The surface this binder covers on its target, a gp53-like domain-containing protein from Enterobacterales, is a largely hydrophobic set of strands, bordered by helices and loops near the start of the chain. The binder is a 91-residue minibinder that lays its first two helices across it.

Target sequence: MASTATFDRVFQNLRLGEAAKMPAASGGLAANGWAKIPVAINKNLVIQWGVISTSTTSLSYICDIKFPISFPSACVSVSIGSGVYTGDLDRNTRYRNLKQEVTLALPGTTGIQAQLIVTDGTTGDARFLQWVAFGY

Starting design: SANAIQAERLLKLLQELTQAMKEDKDNDPDVSLHAINAFQGIAQMLIDLNKLYVPGEPEAKKVIKKLKKFLKKLKKFKKKVKKIKAAKAAS

Folding the sequences together gives this model.
């Protein structure tokens, strides 16, 4: 799983909106957002991100992640982190012992399916997936 | 692991885009510098992810080595782009 601090650092290192003679970087800055980073004539790195909540009443849940925009050519890489919604994470809660795994299908240009599998046997907790997708 | 596989796929994309950047004769050096800085940040993120979540796995060690090599190549390319920018600024 990727850490939230690592993702924040990547976004802060991307210099969107700098003035340039070529088409500038563009984006939709939101909780589920996207950015295009110009690289060369008609070639951009496209980055998209978001969060999807799951409510697992079972030990397995299929999440359909829809990208904010379509990748023009391909989605190449998707990174997923997962967690549990909670009001309190302390040293003595069951949330420290919650375990889950995520399996990814092959990405398309418009989205990707992810399967969240609860590996600790606990049901009833709302869980979430944070994702970052890269492509062109 | 999944992290190492995804890092390899993203590294290949970044390498291909870097090559396209080198081949674009009319590219604005400021655009190139911005993209290089972004690629360095992404490569470092992938190193950190593979160190944090899959420490010691052979696949993770391999991709970290490739990412570090790519960072060195980006540093060299960045110096070339800075020289081009400086030459264009001089009259």
């Amino acid at each position: 799983m990727a850490s939230t601090a690592t993702f924040d650092r990547v976004f802060q290192n991307l210099r969107l909106g700098e003035a340039a003679k070529m088409p500038a970087a563009s984006g939709g800055l939101a909780a589920n957002g996207w950015a295009k980073i110009p690289v060369a004539i008609n070639k951009n790195l496209v980055i998209q991100w978001g969060v999807i909540s799951t409510s697992t009443t079972s030990l397995s849940y299929i999440c359909d992640i829809k990208f904010p925009i379509s990748f023009p050519s391909a989605c190449v890489s998707v990174s997923i982190g997962s967690g549990v919604y909670t009001g309190d994470l302390d040293r003595n809660t069951r949330y420290r012992n919650l375990k889950q795994e995520v399996t990814l299908a092959l990405p398309g240009t418009t989205g990707i399916q992810a399967q969240l599998i609860v590996t600790d046997g606990t049901t009833g907790d709302a869980r979430f997936l944070q994702w970052v997708a890269f492509g062109y | 692991s999944a992290n190492a596989i995804q890092a390899e796929r993203l590294l290949k994309l970044l390498q291909e885009l870097t090559q396209a950047m080198k081949e674009d004769k009319d590219n604005d050096p400021d655009v190139s510098l911005h993209a290089i800085n972004a690629f360095q940040g992404i490569a470092q993120m992938l190193i950190d992810l593979n160190k944090l979540y899959v420490p010691g796995e052979p696949e993770a060690k391999k991709v970290i080595k490739k990412l570090k090599k790519f960072l060195k190549k980006l540093k060299k390319f960045k110096k070339k782009v800075k020289k081009i920018k400086a030459a264009k600024a001089a009259s």

All structures and outcomes here are computed predictions, not measurements. Each mutant is built from, and compared with, the working design, meaning the best so far.

Problem: If L to Q at position 10 (helix 1) and Y to R at position 53 (helix 2) were adopted, would they be worth keeping?

Solution: Not especially; predicted binding barely changes. L10 originally rests on target F134, while Y53 touches target M1 and hydrogen-bonds to the backbone of target S3. The mutant cannot be placed reliably, so contacts do not explain the tolerance.

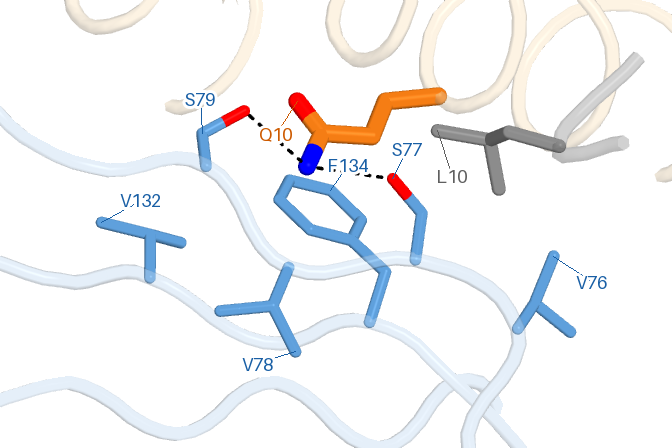
L to Q at position 10 near target S77 and F134, with the old side chain gray, the new one orange and target residues blue. Each close-up shows one of several predicted models, with close polar atoms joined by dashes; some don't hold up in repeat predictions, and the text doesn't count them.

Problem: Is the binder worse after F to M at position 39 and L to Q at position 52, both in helix 2?

Solution: Yes, it is predicted to bind worse. F39 lies against target V39 and L45, whereas L52 has no consistent partner. Losing the ring is the likelier cause, though the substitutions come together and the mutant's pose is uncertain.

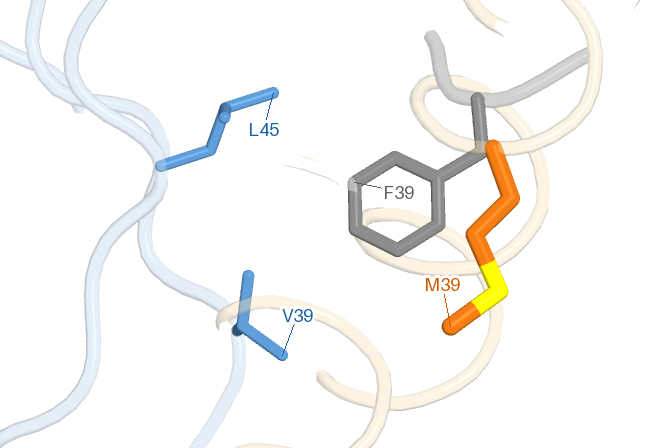
F to M at position 39, overlaid beside target V39 and L45.

Problem: Claim: F to N at position 39 with Y to L at position 53 leaves binding about equal. True or false?

Solution: False; modelled binding is worse. No dependable pose emerges. A polar amide probably suits target V39 and L45 poorly, but removing Y53 may also contribute.

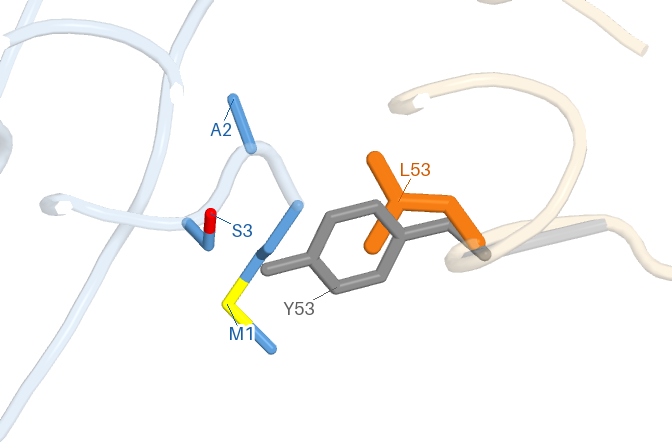
Y to L at position 53, overlaid beside target M1, A2 and S3.

Problem: Would H to M at position 34, in helix 2, make the binder better?

Solution: Probably not; the prediction is worse. H34 only grazes target L14, R15 and I37, and the methionine's placement is unresolved, leaving the decline unexplained.

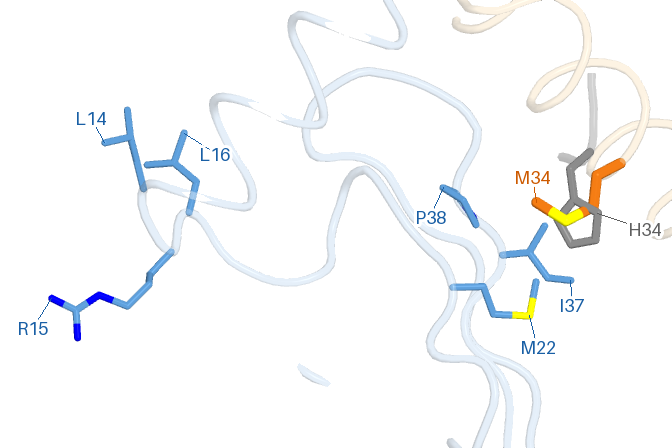
H to M at position 34 near target L14, R15 and I37.

Problem: Would M to V at position 21, in helix 1, be worth keeping?

Solution: Not especially; computed binding hardly moves. Both side chains touch target V39, so a smaller hydrophobic residue appears sufficient. Elsewhere, binder Q6 loses a hydrogen bond to target S77 and gains contact with target L104.

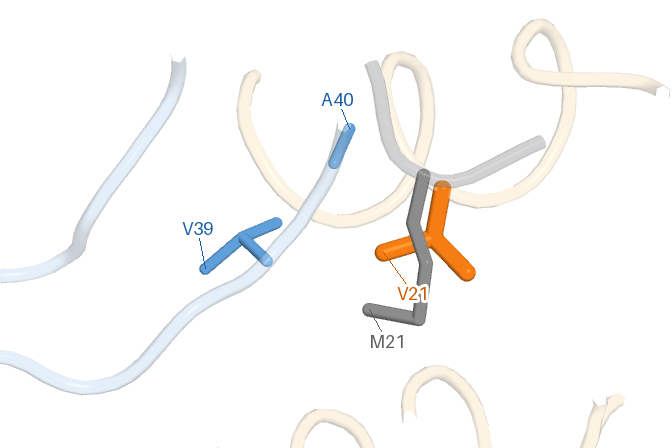
M to V at position 21 near target V39 and A40.

Problem: Is the binder worse after R to Q at position 9 (helix 1) and Y to W at position 53?

Solution: Yes, weaker binding is predicted. Beforehand, binder R9 brushes target V76, and Y53 meets the start of the target chain. With no trustworthy pose, neither the lost charge nor the larger ring can be singled out.

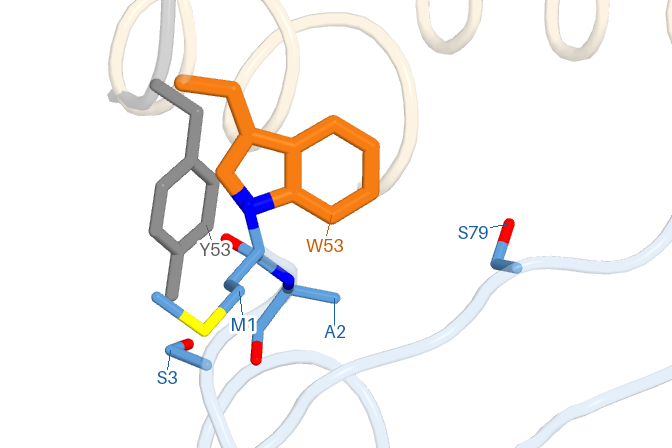
Y to W at position 53, overlaid beside target M1, S3 and S79.

Problem: Claim: the mutant with A to V at position 38, in helix 2, binds about as well as the working design. True or false?

Solution: False; it is predicted to bind far better and becomes the working design. Alanine scarcely reaches target L14 and I37. Valine settles against target I37, and the binder shifts. Its added methyl groups plausibly fill a hydrophobic gap.

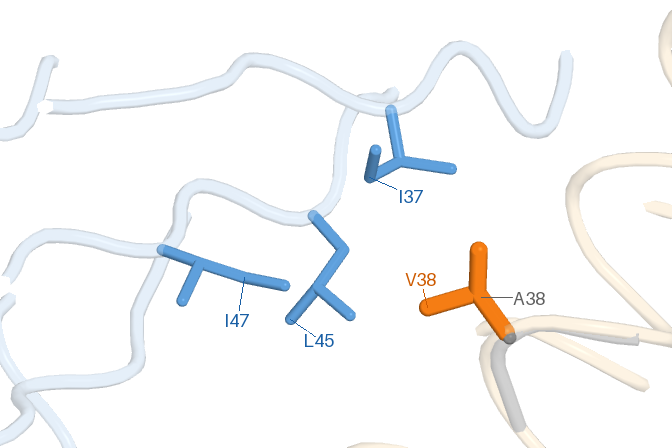
A to V at position 38, overlaid beside target I37, L45 and I47.

Problem: Would F to M at position 39, on its own, make the binder better?

Solution: Probably not; the prediction is far worse. The ring's contacts with target V39 and L45 give way to an uncertain pose. A flexible methionine seems a poor replacement for a broad, rigid ring.

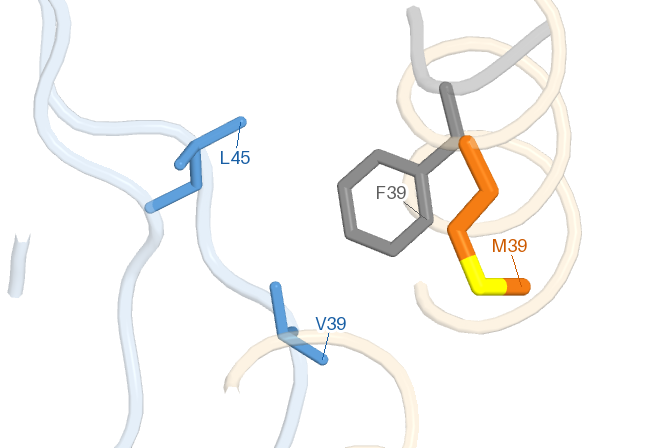
F to M at position 39, superimposed near target V39 and L45.

Problem: If F to I at position 39 were adopted, would it be worth keeping?

Solution: No, predicted binding declines. Isoleucine loses target V39 and only skims target L45, although binder R9 gains a hydrogen bond to the backbone of target V76. Hydrophobicity apparently needs the right reach and shape here.

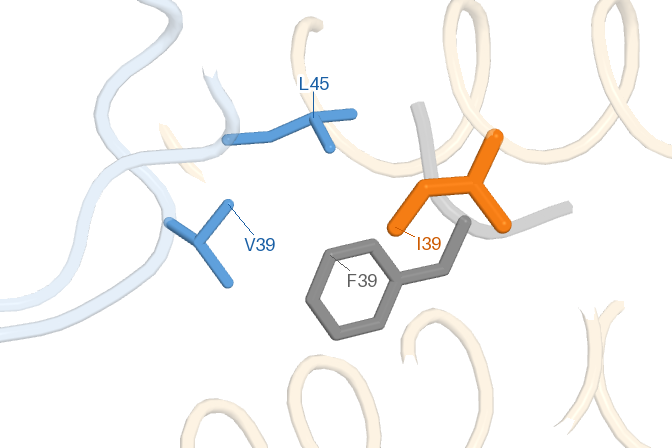
F to I at position 39 near target V39 and L45.

Problem: Is the binder worse after Y replaces methionine, M to Y at position 21?

Solution: Yes, modelled binding is far worse. M21 sits against target V39, while the mutant has no reliable placement. Since valine was tolerated, the aromatic ring may be too bulky.

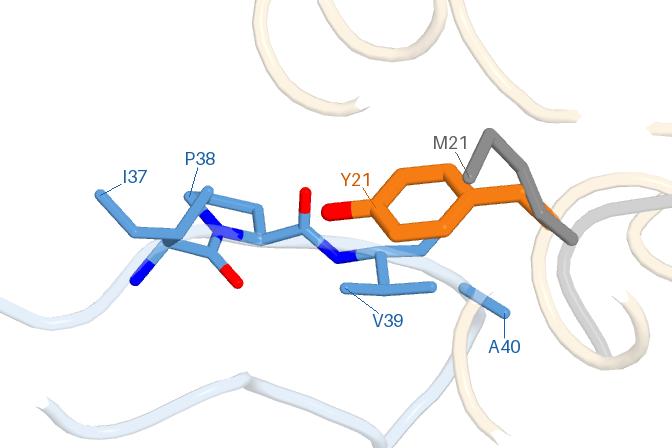
M to Y at position 21, overlaid beside target P38, V39 and A40.

Problem: Claim: M to F at position 45, in helix 2, leaves binding about equal. True or false?

Solution: False; predicted binding improves, and the substitution is carried forward. In the preceding design M45 touches target F134; F45 meets target V10 and S79. The ring probably spans the space between the target's helix and strands more fully.

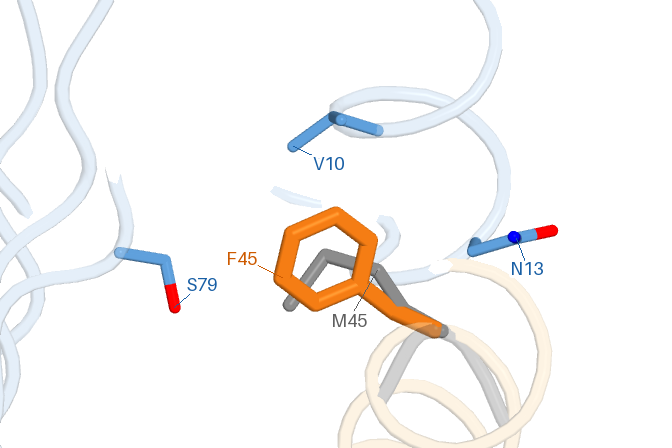
M to F at position 45, overlaid beside target V10, N13 and S79.

Problem: Would A to M at position 20 (helix 1) with F to T at position 45 make the binder better?

Solution: Probably not; it is computed to be far worse. Position 20 touches target K43 either way. T45 keeps target V10 and hydrogen-bonds to target N13, but loses target S79. That bond and a new salt bridge from binder D48 to target R9 may not repay the missing ring, though M20 could share the blame.

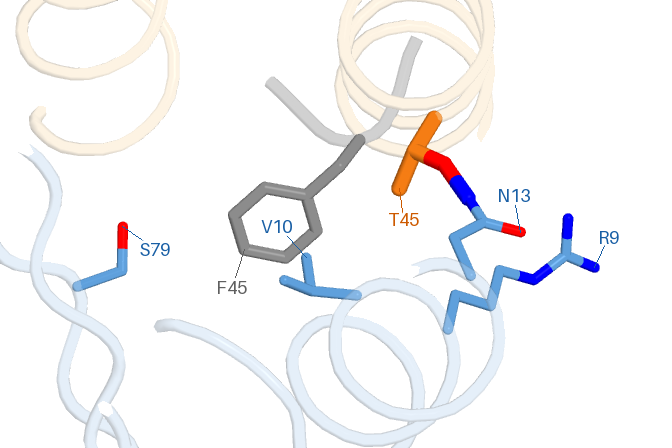
F to T at position 45 near target V10, N13 and S79.

Problem: Would D to L at position 30, early in helix 2, be worth keeping?

Solution: Not especially; expected binding is about the same. D30 makes only glancing contact with target M22, and leucine finds no lasting partner, suggesting a peripheral position.

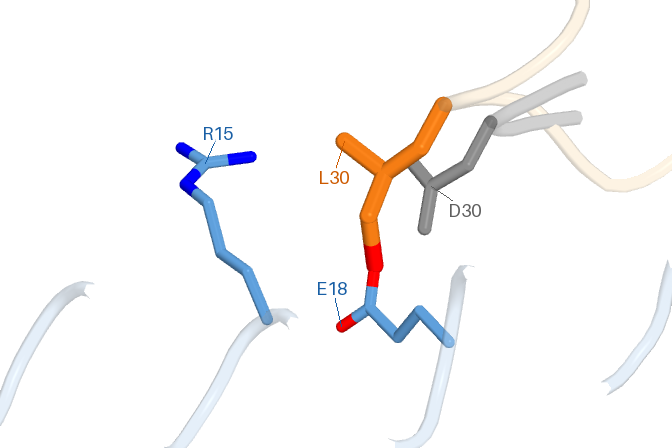
D to L at position 30 near target R15 and E18.

Problem: Is the binder worse after A to N at position 2 and L to A at position 10, both in helix 1?

Solution: No, it is predicted to bind better, and both substitutions join the working design. N2 reaches target L104, where alanine had no steady partner. A10 largely withdraws from target F134, which binder L13 now contacts, and binder F45 gains target V132. The helices may seat better, but neither substitution is tested alone.

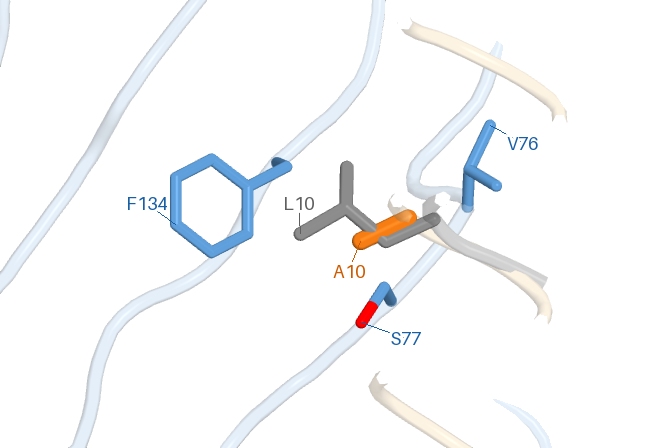
L to A at position 10 near target V76, S77 and F134.

Problem: Claim: M to F at position 21 with L to V at position 49 (helix 2) leaves binding about equal. True or false?

Solution: False; computed binding is far worse. M21 and L49 contact target V39 and F7 respectively, and the mutant's pose is unclear. Crowding at 21 would echo the tyrosine result, but shortening 49 may also matter.

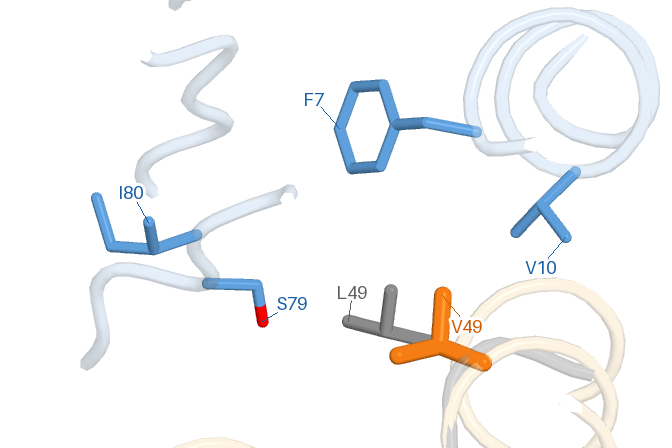
L to V at position 49, overlaid beside target F7, V10 and I80.

Problem: Would N to M at position 37 and F to W at position 39, both in helix 2, make the binder better?

Solution: Probably not; the prediction is far worse. N37 has no regular partner, and the mutant cannot be positioned with confidence. Tryptophan may overfill the space by target V39 and L45, although its effect is not isolated.

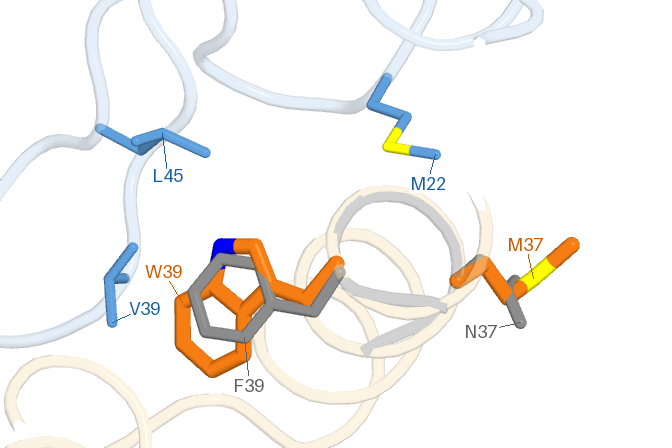
F to W at position 39 and N to M at position 37, overlaid beside target M22, V39 and L45.

Problem: If D to W at position 48, in helix 2, were adopted, would it be worth keeping?

Solution: Not especially; predicted binding barely changes. D48 touches target V10 and hydrogen-bonds to target N13. Tryptophan instead leans on target T6 and F7, while binder F45 loses target F134 and binder L52 loses target T6. Gains and losses seem to cancel.

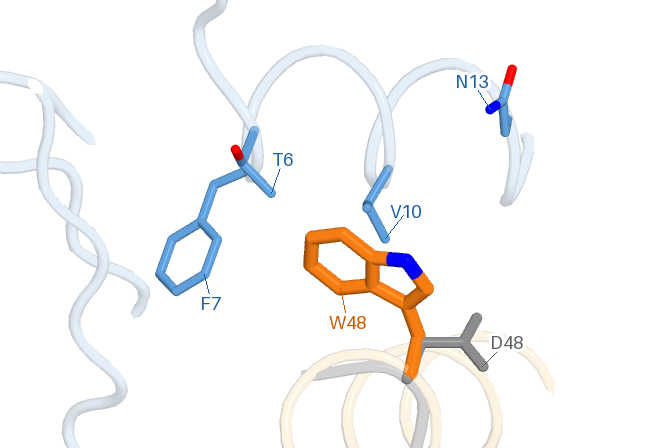
D to W at position 48 near target T6, F7, V10 and N13.

The best design combines A to N at position 2, L to A at position 10, A to V at position 38 and M to F at position 45. Its interface is confidently modelled, and it is predicted to bind far better than the start.

Final design: SNNAIQAERALKLLQELTQAMKEDKDNDPDVSLHAINVFQGIAQFLIDLNKLYVPGEPEAKKVIKKLKKFLKKLKKFKKKVKKIKAAKAAS

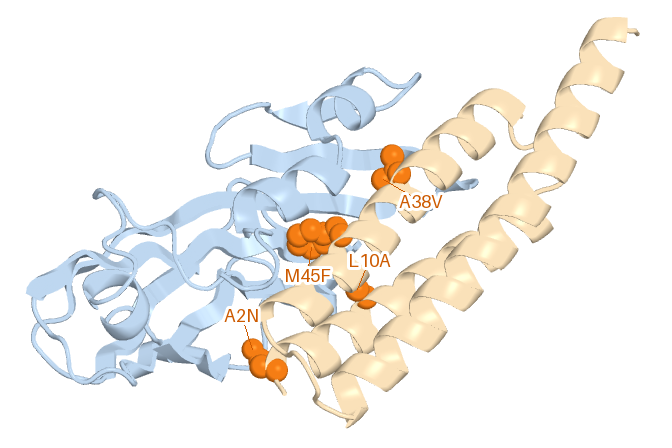
The whole final complex, with the target pale blue, the binder pale orange and side chains that differ from the start as orange spheres.

The predictions favor closely fitted hydrophobic side chains along binder helix 2: valine at 38 against target I37, phenylalanine at 39 against target V39 and L45, and phenylalanine at 45 among target V10, S79 and F134. Binder L13, L17 and I42 extend this core, while binder N3, Q6, D24 and N27 hydrogen-bond to the target's backbone. Asparagine at 2 and alanine at 10 are favored as a pair, and position 21 accepts methionine or valine.

They disfavor aromatic rings at 21, methionine at 34, every mutant tried that replaces F39, and probably a small polar residue at 45. Extra hydrophobic bulk at 30 or 48 brings no predicted gain.